Engineer: The target is a GNAT-family acetyltransferase from Enterococcus. Its site spans the N-terminal strands, nearby loops and adjoining helices, and the binder is a helical miniprotein of 88 residues.

Target sequence: MYFCTPRCFIRDFRIEDIPTVMTYRNDLEWMKYQGFKNMEKAAYIKELLHTKSFSEGKNLAVVHTLDERLIGDIYLKNEADFFWIGYTIHPHESQKGYGSEVIQATIQWLFDQGVQSVKAEVAPGNLASIKLLEKLNFSLVKTEEDALYQLHRLDYPQQKNRIKQEQ

Starting binder: MEELYRILEELGGNIRALVAAVKAYAASITAEERREAAKELTRIYHRLKEEGEGSFRYKQNLLNAAYLLLAYDGDEEGIQELLDSVYN

Modelled complex:
């Protein structure tokens, strides 16, 4: 286990998770703004169950504390000076605040370990993700096919204190 | 409540043990007591966070326990208040 949120915990994927992953990552309407989708079972097994370091980039399972059901997954990649972050929530768990809860806990966990910034790439049409990143004080760095957002540790809202005044 | 706090501090990342311990405690008290315990755990979390004390894992265990107590009764309003206090 890597860390928790109030309702979830974050762990490595298990073979038992794969059927559920396939229900949401092979839902092309749900996954319209994201990659790593529309694959056969063997490909998901290879990508999710193979041992990887954070420097190689890996997905982690987001699991509900009460019944251990798979809520979704997060992506983390260590680029030395920052982490790439991404997330996907199962469509049946949408609109319940899990995206916000998981991303904020992930950011807190990374910053608690000394990570100084995180980055996310978001399709311009993914307004829900953009709104969440802006709420968390991510700044837009550039826009090409995707919008690149970055959050520095000192700009994170949970670090509100007198040193955060007046950007 | 004292034994629960000791268990939460010592558990580390054993989520199944956390769930089992909190469910056992929840079953031994009333719904009113579950709600009050969840509030107390949340207050401890915020105090430790503000003071920069306690391990990261212990503070996470406090929030998990608070959630589990509220969920025991299906207290959706209490759960939303907890989540708002931490993340909003």
């Amino acid at each position: 286990m890597y860390f928790c949120t109030p309702r979830c915990f974050i762990r490595d994927f298990r073979i038992e998770d794969i059927p559920t992953v396939m229900t949401y990552r092979n839902d092309l309407e749900w996954m319209k703004y994201q990659g790593f989708k529309n694959m056969e079972k063997a490909a998901y097994i290879k990508e999710l169950l193979h041992t990887k370091s954070f420097s190689e980039g890996k997905n982690l399972a987001v699991v509900h504390t009460l019944d251990e059901r798979l809520i979704g997954d997060i992506y983390l990649k260590n680029e030395a000076d920052f982490f790439w972050i991404g997330y996907t929530i199962h469509p049946h768990e949408s609109q319940k605040g899990y995206g916000s809860e998981v991303i904020q806990a992930t950011i807190q966990w990374l910053f608690d370990q000394g990570v100084q910034s995180v980055k996310a790439e978001v399709a311009p049409g993914n307004l829900a993700s953009i709104k969440l990143l802006e709420k968390l004080n991510f700044s837009l760095v550039k826009t090409e096919e995707d919008a690149l957002y970055q959050l520095h540790r000192l700009d994170y809202p949970q670090q509100k204190n007198r040193i955060k005044q007046e950007q | 409540m004292e034994e629960l706090y000791r268990i939460l501090e010592e558990l580390g990342g054993n989520i199944r043990a956390l769930v089992a311990a909190v469910k056992a405690y929840a079953a031994s008290i009333t719904a009113e007591e579950r709600r009050e315990a969840a509030k107390e755990l949340t207050r401890i979390y915020h105090r430790l966070k503000e003071e920069g004390e306690g391990s990261f894992r212990y503070k996470q265990n406090l929030l998990n326990a608070a959630y589990l107590l509220l969920a025991y009764d299906g207290d959706e309003e209490g759960i939303q208040e907890l989540l708002d206090s931490v993340y909003n």

Analyst: Every structure and binding effect here is predicted by computation rather than measured. Each mutant is built on and compared with the reference, the best binder so far.

Engineer: What does S55T do? Binder S55 sits in a loop, with no lasting target contact.

Analyst: It is computed to be neutral, so the reference stays. Threonine finds no steady partner either, although binder E50 now meets target K160.

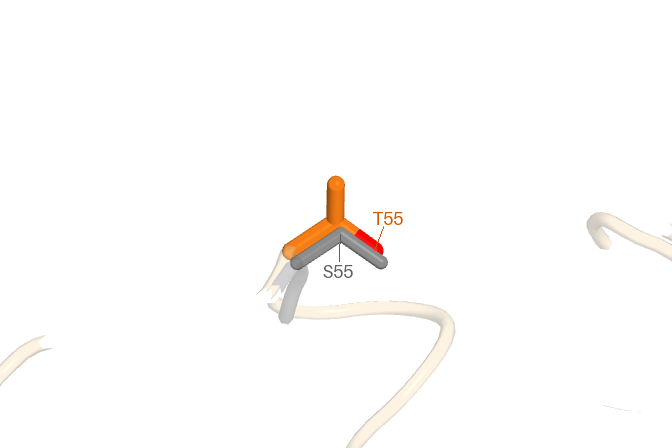
S55T, with the old side chain gray and the new orange; target residues, blue in other close-ups, are too distant to appear. Throughout, dashed lines are the polar contacts of just the one model drawn; a bond that most other predictions lack is treated as absent in the text.

Engineer: And N14D/L18Y? Neither loop residue N14 nor L18 in helix 2 steadily touches the target.

Analyst: The pair is computed to be favorable and becomes the reference. Both positions remain out of contact. Binder F56 gains target F3, while hydrogen bonds to target Y2 and K135 disappear. The contacts don't explain the gain, and neither mutation can be credited alone.

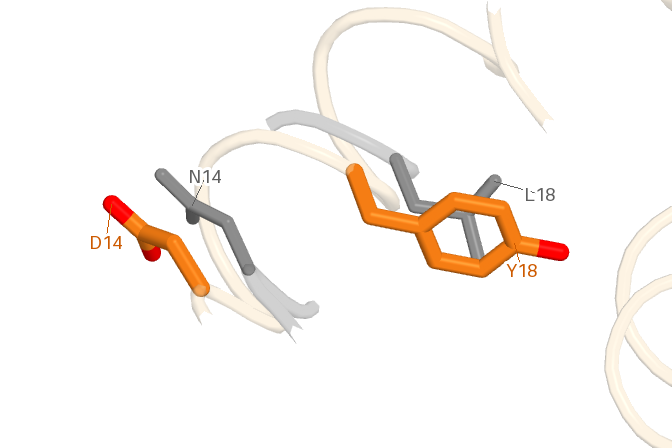
N14D/L18Y, with no target residue near enough to draw.

Engineer: How about F56D/Y87F? F56 in helix 4 lies against target F3, Q108, W109 and D112. Y87 in helix 5 touches target P6, E101 and Q104, with a backbone hydrogen bond to K135.

Analyst: This mutant is computed to be strongly unfavorable. The binder shifts, and D56 sits near target D112, while F87 keeps its packing but loses the hydrogen bond. Lost aromatic packing and charge repulsion at 56 are plausible causes, though the pair cannot establish that.

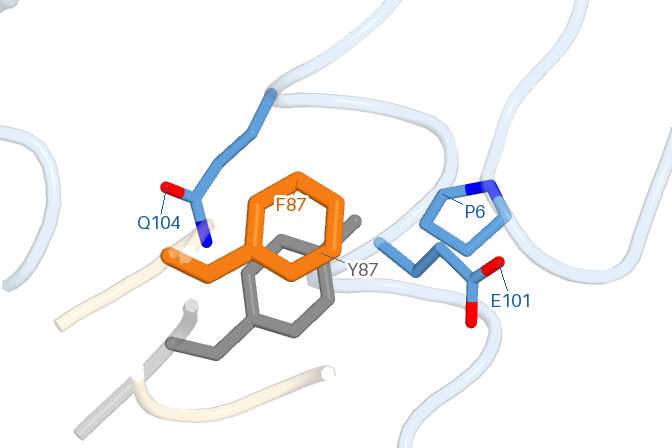
Y87F beside target P6, E101 and Q104.

Engineer: N61 in helix 4 only grazes target C4. What happens with N61H?

Analyst: The computed effect is neutral, and N61 stays. Histidine rests against target C4, but binder Q60 loses its hydrogen bond to that residue's backbone, so the changes may cancel.

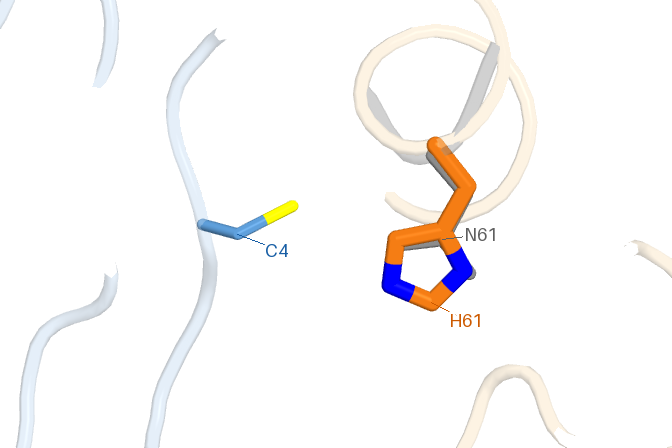
N61H beside target C4.

Engineer: A71M enlarges a helix 4 residue that contacts target L66. How does it fare?

Analyst: It is computed to be unfavorable. Methionine still reaches only target L66, so the longer, more flexible chain probably costs something to accommodate without finding another partner.

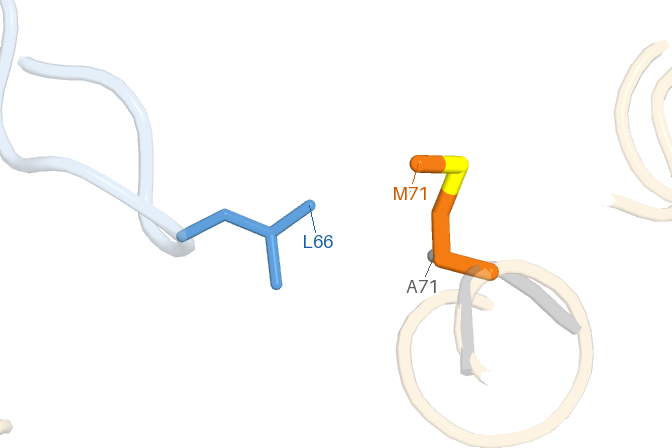
A71M next to target L66.

Engineer: What about F56P/Y67L? F56 covers the patch around target W109. Y67 in helix 4 contacts target P6, R7, H64 and L66, and hydrogen-bonds to H64.

Analyst: Together they are computed to be strongly unfavorable. The binder can no longer be placed reliably, so no new contacts can be read. Removing two aromatic rings probably strips away too much packing, and proline may also disturb the backbone.

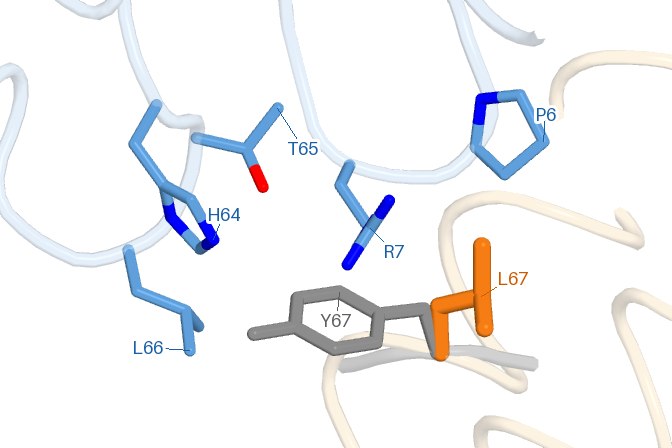
Y67L with target P6, R7, H64, T65 and L66.

Engineer: N64 in helix 4 touches target P6 and hydrogen-bonds to the backbone of T5 and P6. What does N64Q do?

Analyst: Glutamine is computed to be favorable and is carried forward. It contacts target C4, P6 and T65, hydrogen-bonding to T65 and the backbone of T5 and C8. The extra methylene seems to bring the amide within reach of more partners. Binder N88 also regains its bond to target K135.

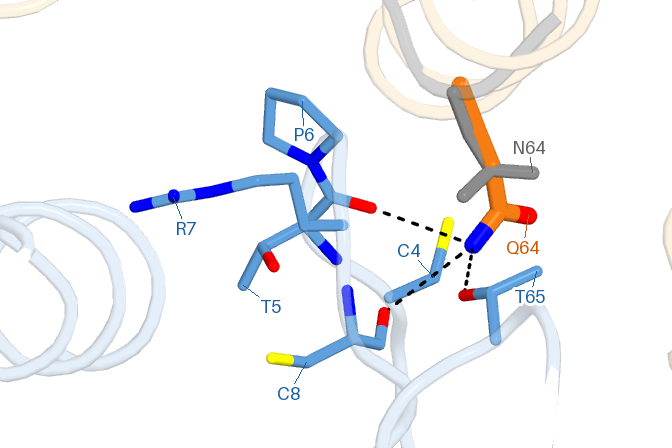
N64Q among target C4, T5, P6, R7, C8 and T65.

Engineer: And V19I, where the helix 2 valine leans on target T65?

Analyst: Computed to be favorable, this mutant becomes the reference. Isoleucine keeps target T65 and adds F9, suggesting that one more carbon fills a hydrophobic gap. Binder K23 gains a hydrogen bond to the backbone of target L66, although binder Q64 loses its two bonds to the target backbone.

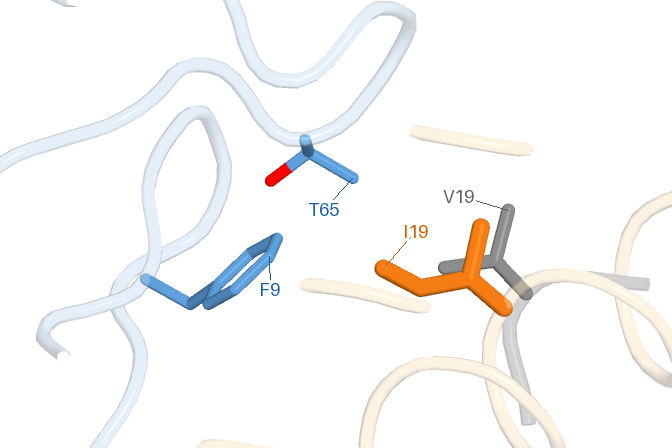
V19I beside target F9 and T65.

Engineer: How does K49Y/Q64F fare? K49 in helix 3 brushes target Q159. Q64 contacts target C4, P6 and T65, and hydrogen-bonds to T65.

Analyst: The combination is computed to be unfavorable. Y49 meets target Q158 and Q159 and bonds to the P157 backbone. F64 keeps its neighbors, but its ring cannot make the amide's hydrogen bond. That loss may outweigh the added contacts, though neither mutation is isolated.

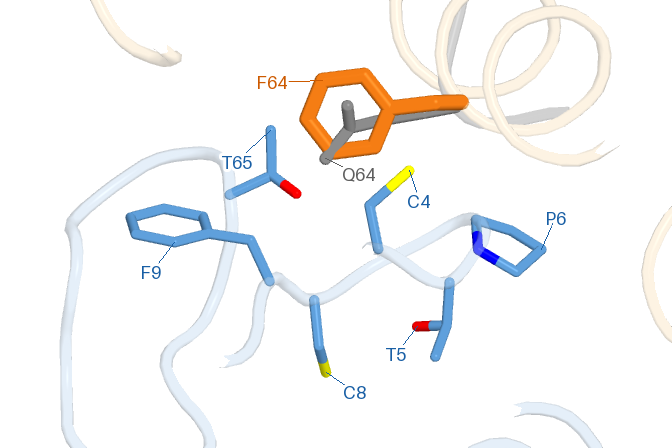
Q64F among target C4, T5, P6, C8, F9 and T65.

Engineer: L83 in helix 5 rests on target P6 and R7. What about L83R?

Analyst: It is computed to be unfavorable. Arginine forms a salt bridge with target E101, but leaves P6 and lies against the positive R7. Repulsion and lost nonpolar packing probably cost more than the bridge returns.

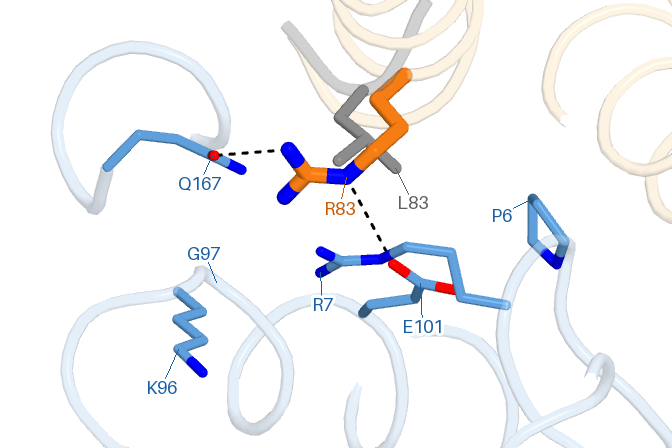
L83R near target P6, R7 and E101.

Engineer: What of L63V/Y87R? L63 in helix 4 touches target P6. Y87 contacts target P6, E101 and Q104, with backbone hydrogen bonds to Q104 and K135.

Analyst: The computed result is strongly unfavorable. V63 still touches target P6, but R87 has no stable contact, the binder shifts, and its Q64 loses the bond to target T65. The two mutations may jointly loosen the packing around target P6.

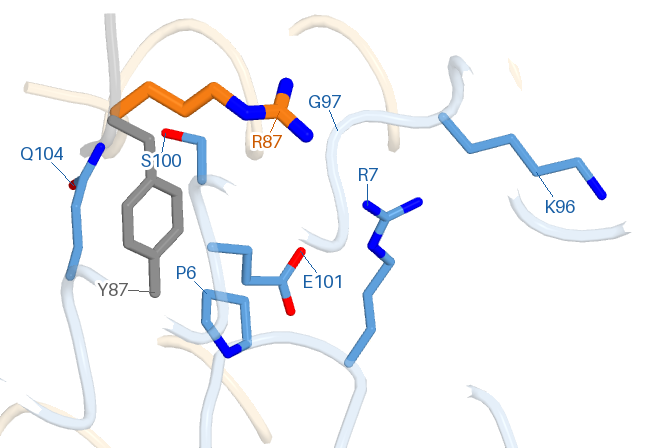
Y87R with target P6, R7, E101 and Q104.

Engineer: And F56D alone, replacing the ring that touches target F3, Q108, W109 and D112?

Analyst: By itself it is computed to be strongly unfavorable. Aspartate gains a salt bridge with target R162, but presses against the negative D112 and loses the other three partners. This patch appears to need a large nonpolar surface.

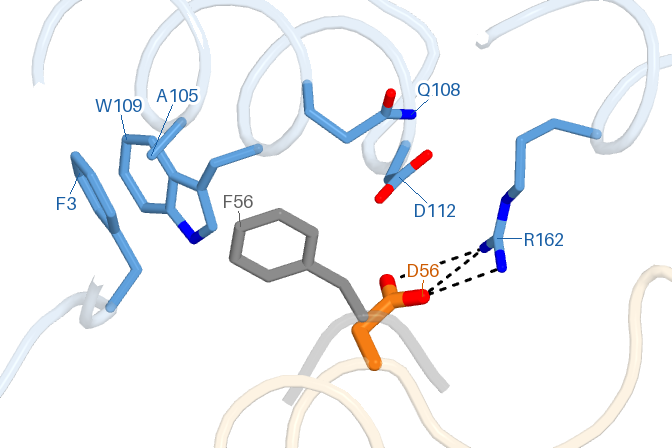
F56D amid target F3, A105, Q108, W109, D112 and R162.

Engineer: Q64N restores the starting residue where glutamine contacts target C4, P6 and T65. What follows?

Analyst: The reversal is computed to be unfavorable. Asparagine touches only target P6, bonding to its backbone. This supports the inference that the amide needs glutamine's length to reach target T65.

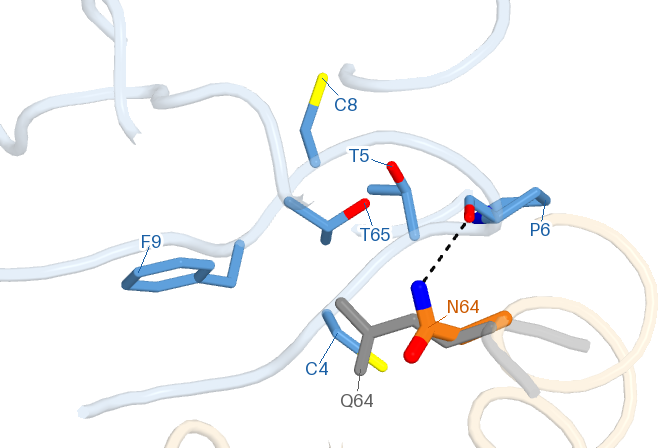
Q64N with target C4, T5, P6, C8, F9 and T65.

Engineer: How about G52E/Y87S? Loop residue G52 has no steady partner, while Y87 lies across target P6, E101 and Q104.

Analyst: This pair is computed to be unfavorable. E52 remains unengaged, and S87 only skims target Q104. Losing the ring's broad surface is the likelier cause, though replacing a loop glycine could contribute.

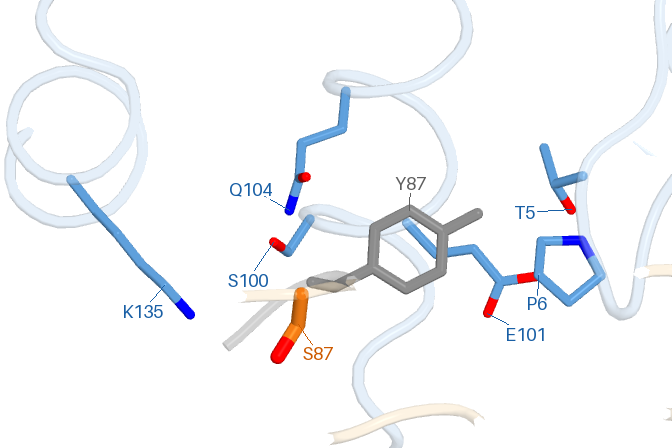
Y87S near target P6, E101, Q104 and K135.

Engineer: R16L/I19T changes helix 2. R16 forms a salt bridge with target E68, close to the positive R11 and R14, and I19 touches target F9 and T65. What is predicted?

Analyst: The mutant is computed to be unfavorable. L16 exchanges its charged neighbors for target M1 and F9, while T19 loses F9 and hardly reaches T65. The missing salt bridge, the smaller polar residue at 19, or both could be responsible.

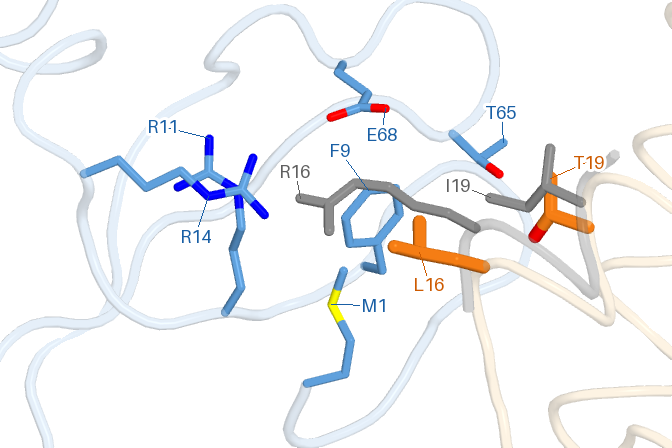
R16L/I19T with target M1, F9, R11, R14, T65 and E68.

Engineer: Y67 now spans target P6, R7, H64, T65 and L66. What does Y67H do?

Analyst: Histidine is computed to be unfavorable. It keeps target P6, R7 and L66 and bonds to the P6 backbone, but loses H64 and T65. The smaller ring apparently bridges these two stretches less well.

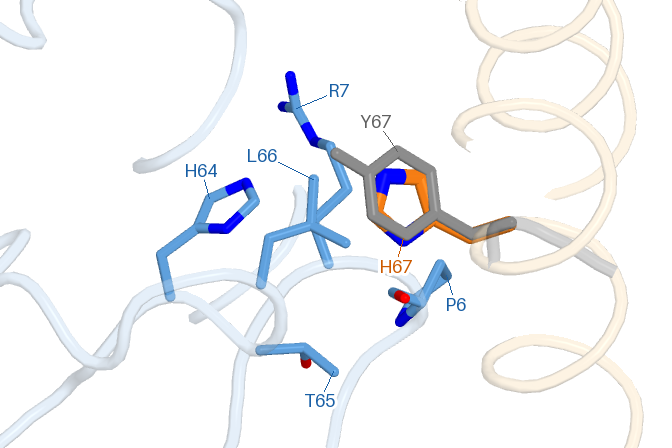
Y67H against target P6, R7, H64, T65 and L66.

Engineer: And F56Y/Y67L? F56 contacts target F3, Q108, W109 and D112, and Y67 has those same five partners.

Analyst: These mutations are computed to be strongly unfavorable. Y56 retains only target Q108, and L67 only target P6. The hydroxyl may fit poorly and leucine probably lacks reach, but their shares cannot be separated.

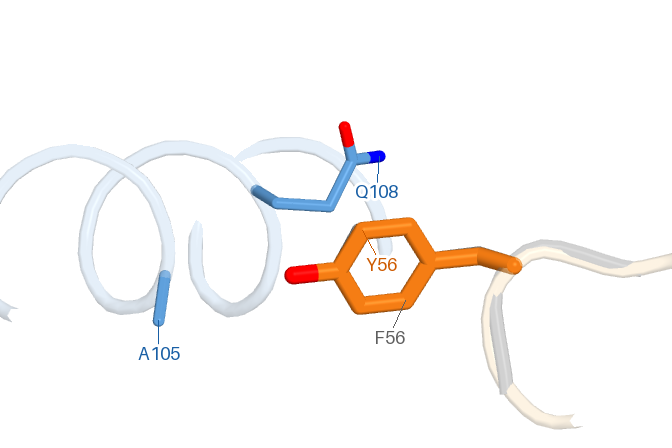
F56Y near target A105 and Q108, with the old binder overlaid on the new pose.

Engineer: What about Y87R alone, where tyrosine lies on target P6, E101 and Q104?

Analyst: It is computed to be unfavorable, though less so than with L63V. Arginine gives up that packing and sits near target R7, which probably repels it. The comparison suggests that L63V added to the earlier loss.

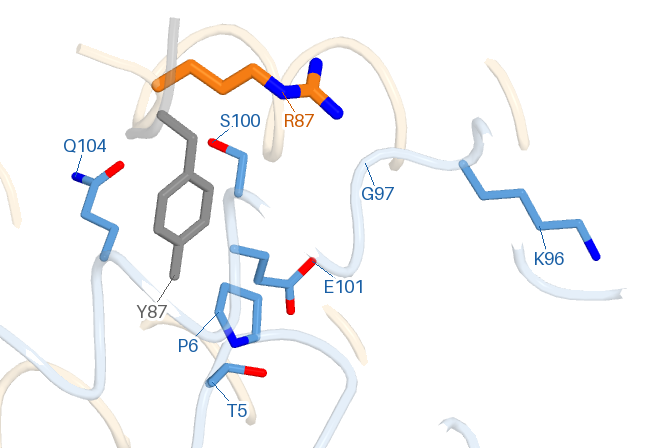
Y87R near target T5, P6, E101 and Q104.

Engineer: Which design is best overall?

Analyst: The one carrying N14D/L18Y/V19I/N64Q. It is computed to be far more favorable than the start, with a confidently predicted interface.

Final binder: MEELYRILEELGGDIRAYIAAVKAYAASITAEERREAAKELTRIYHRLKEEGEGSFRYKQNLLQAAYLLLAYDGDEEGIQELLDSVYN

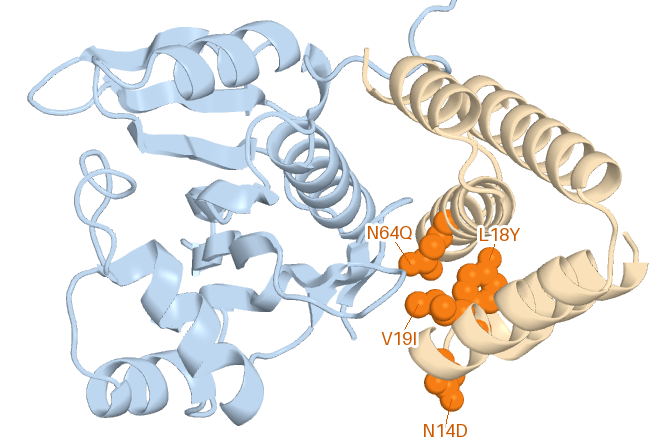
The final complex, with the target pale blue, the binder pale orange and the side chains changed from the start as orange spheres.

Engineer: What does this target want from a binder?

Analyst: The predictions favor broad packing around a well-placed amide. On the binder, that means phenylalanine at 56 against target F3 and W109, tyrosine at 67 bridging target P6 and the H64 to L66 stretch, and tyrosine at 87 over target P6, E101 and Q104. Glutamine at binder position 64 supplies a hydrogen bond to target T65, and isoleucine at 19 reaches target F9.

They also favor keeping binder L83 nonpolar and A71 small. Support for binder D14, R16, Y18 and L63 comes only from paired mutations. They disfavor shrinking the aromatic residues, or placing an acid beside target D112 or a base beside target R7, even when a new salt bridge forms.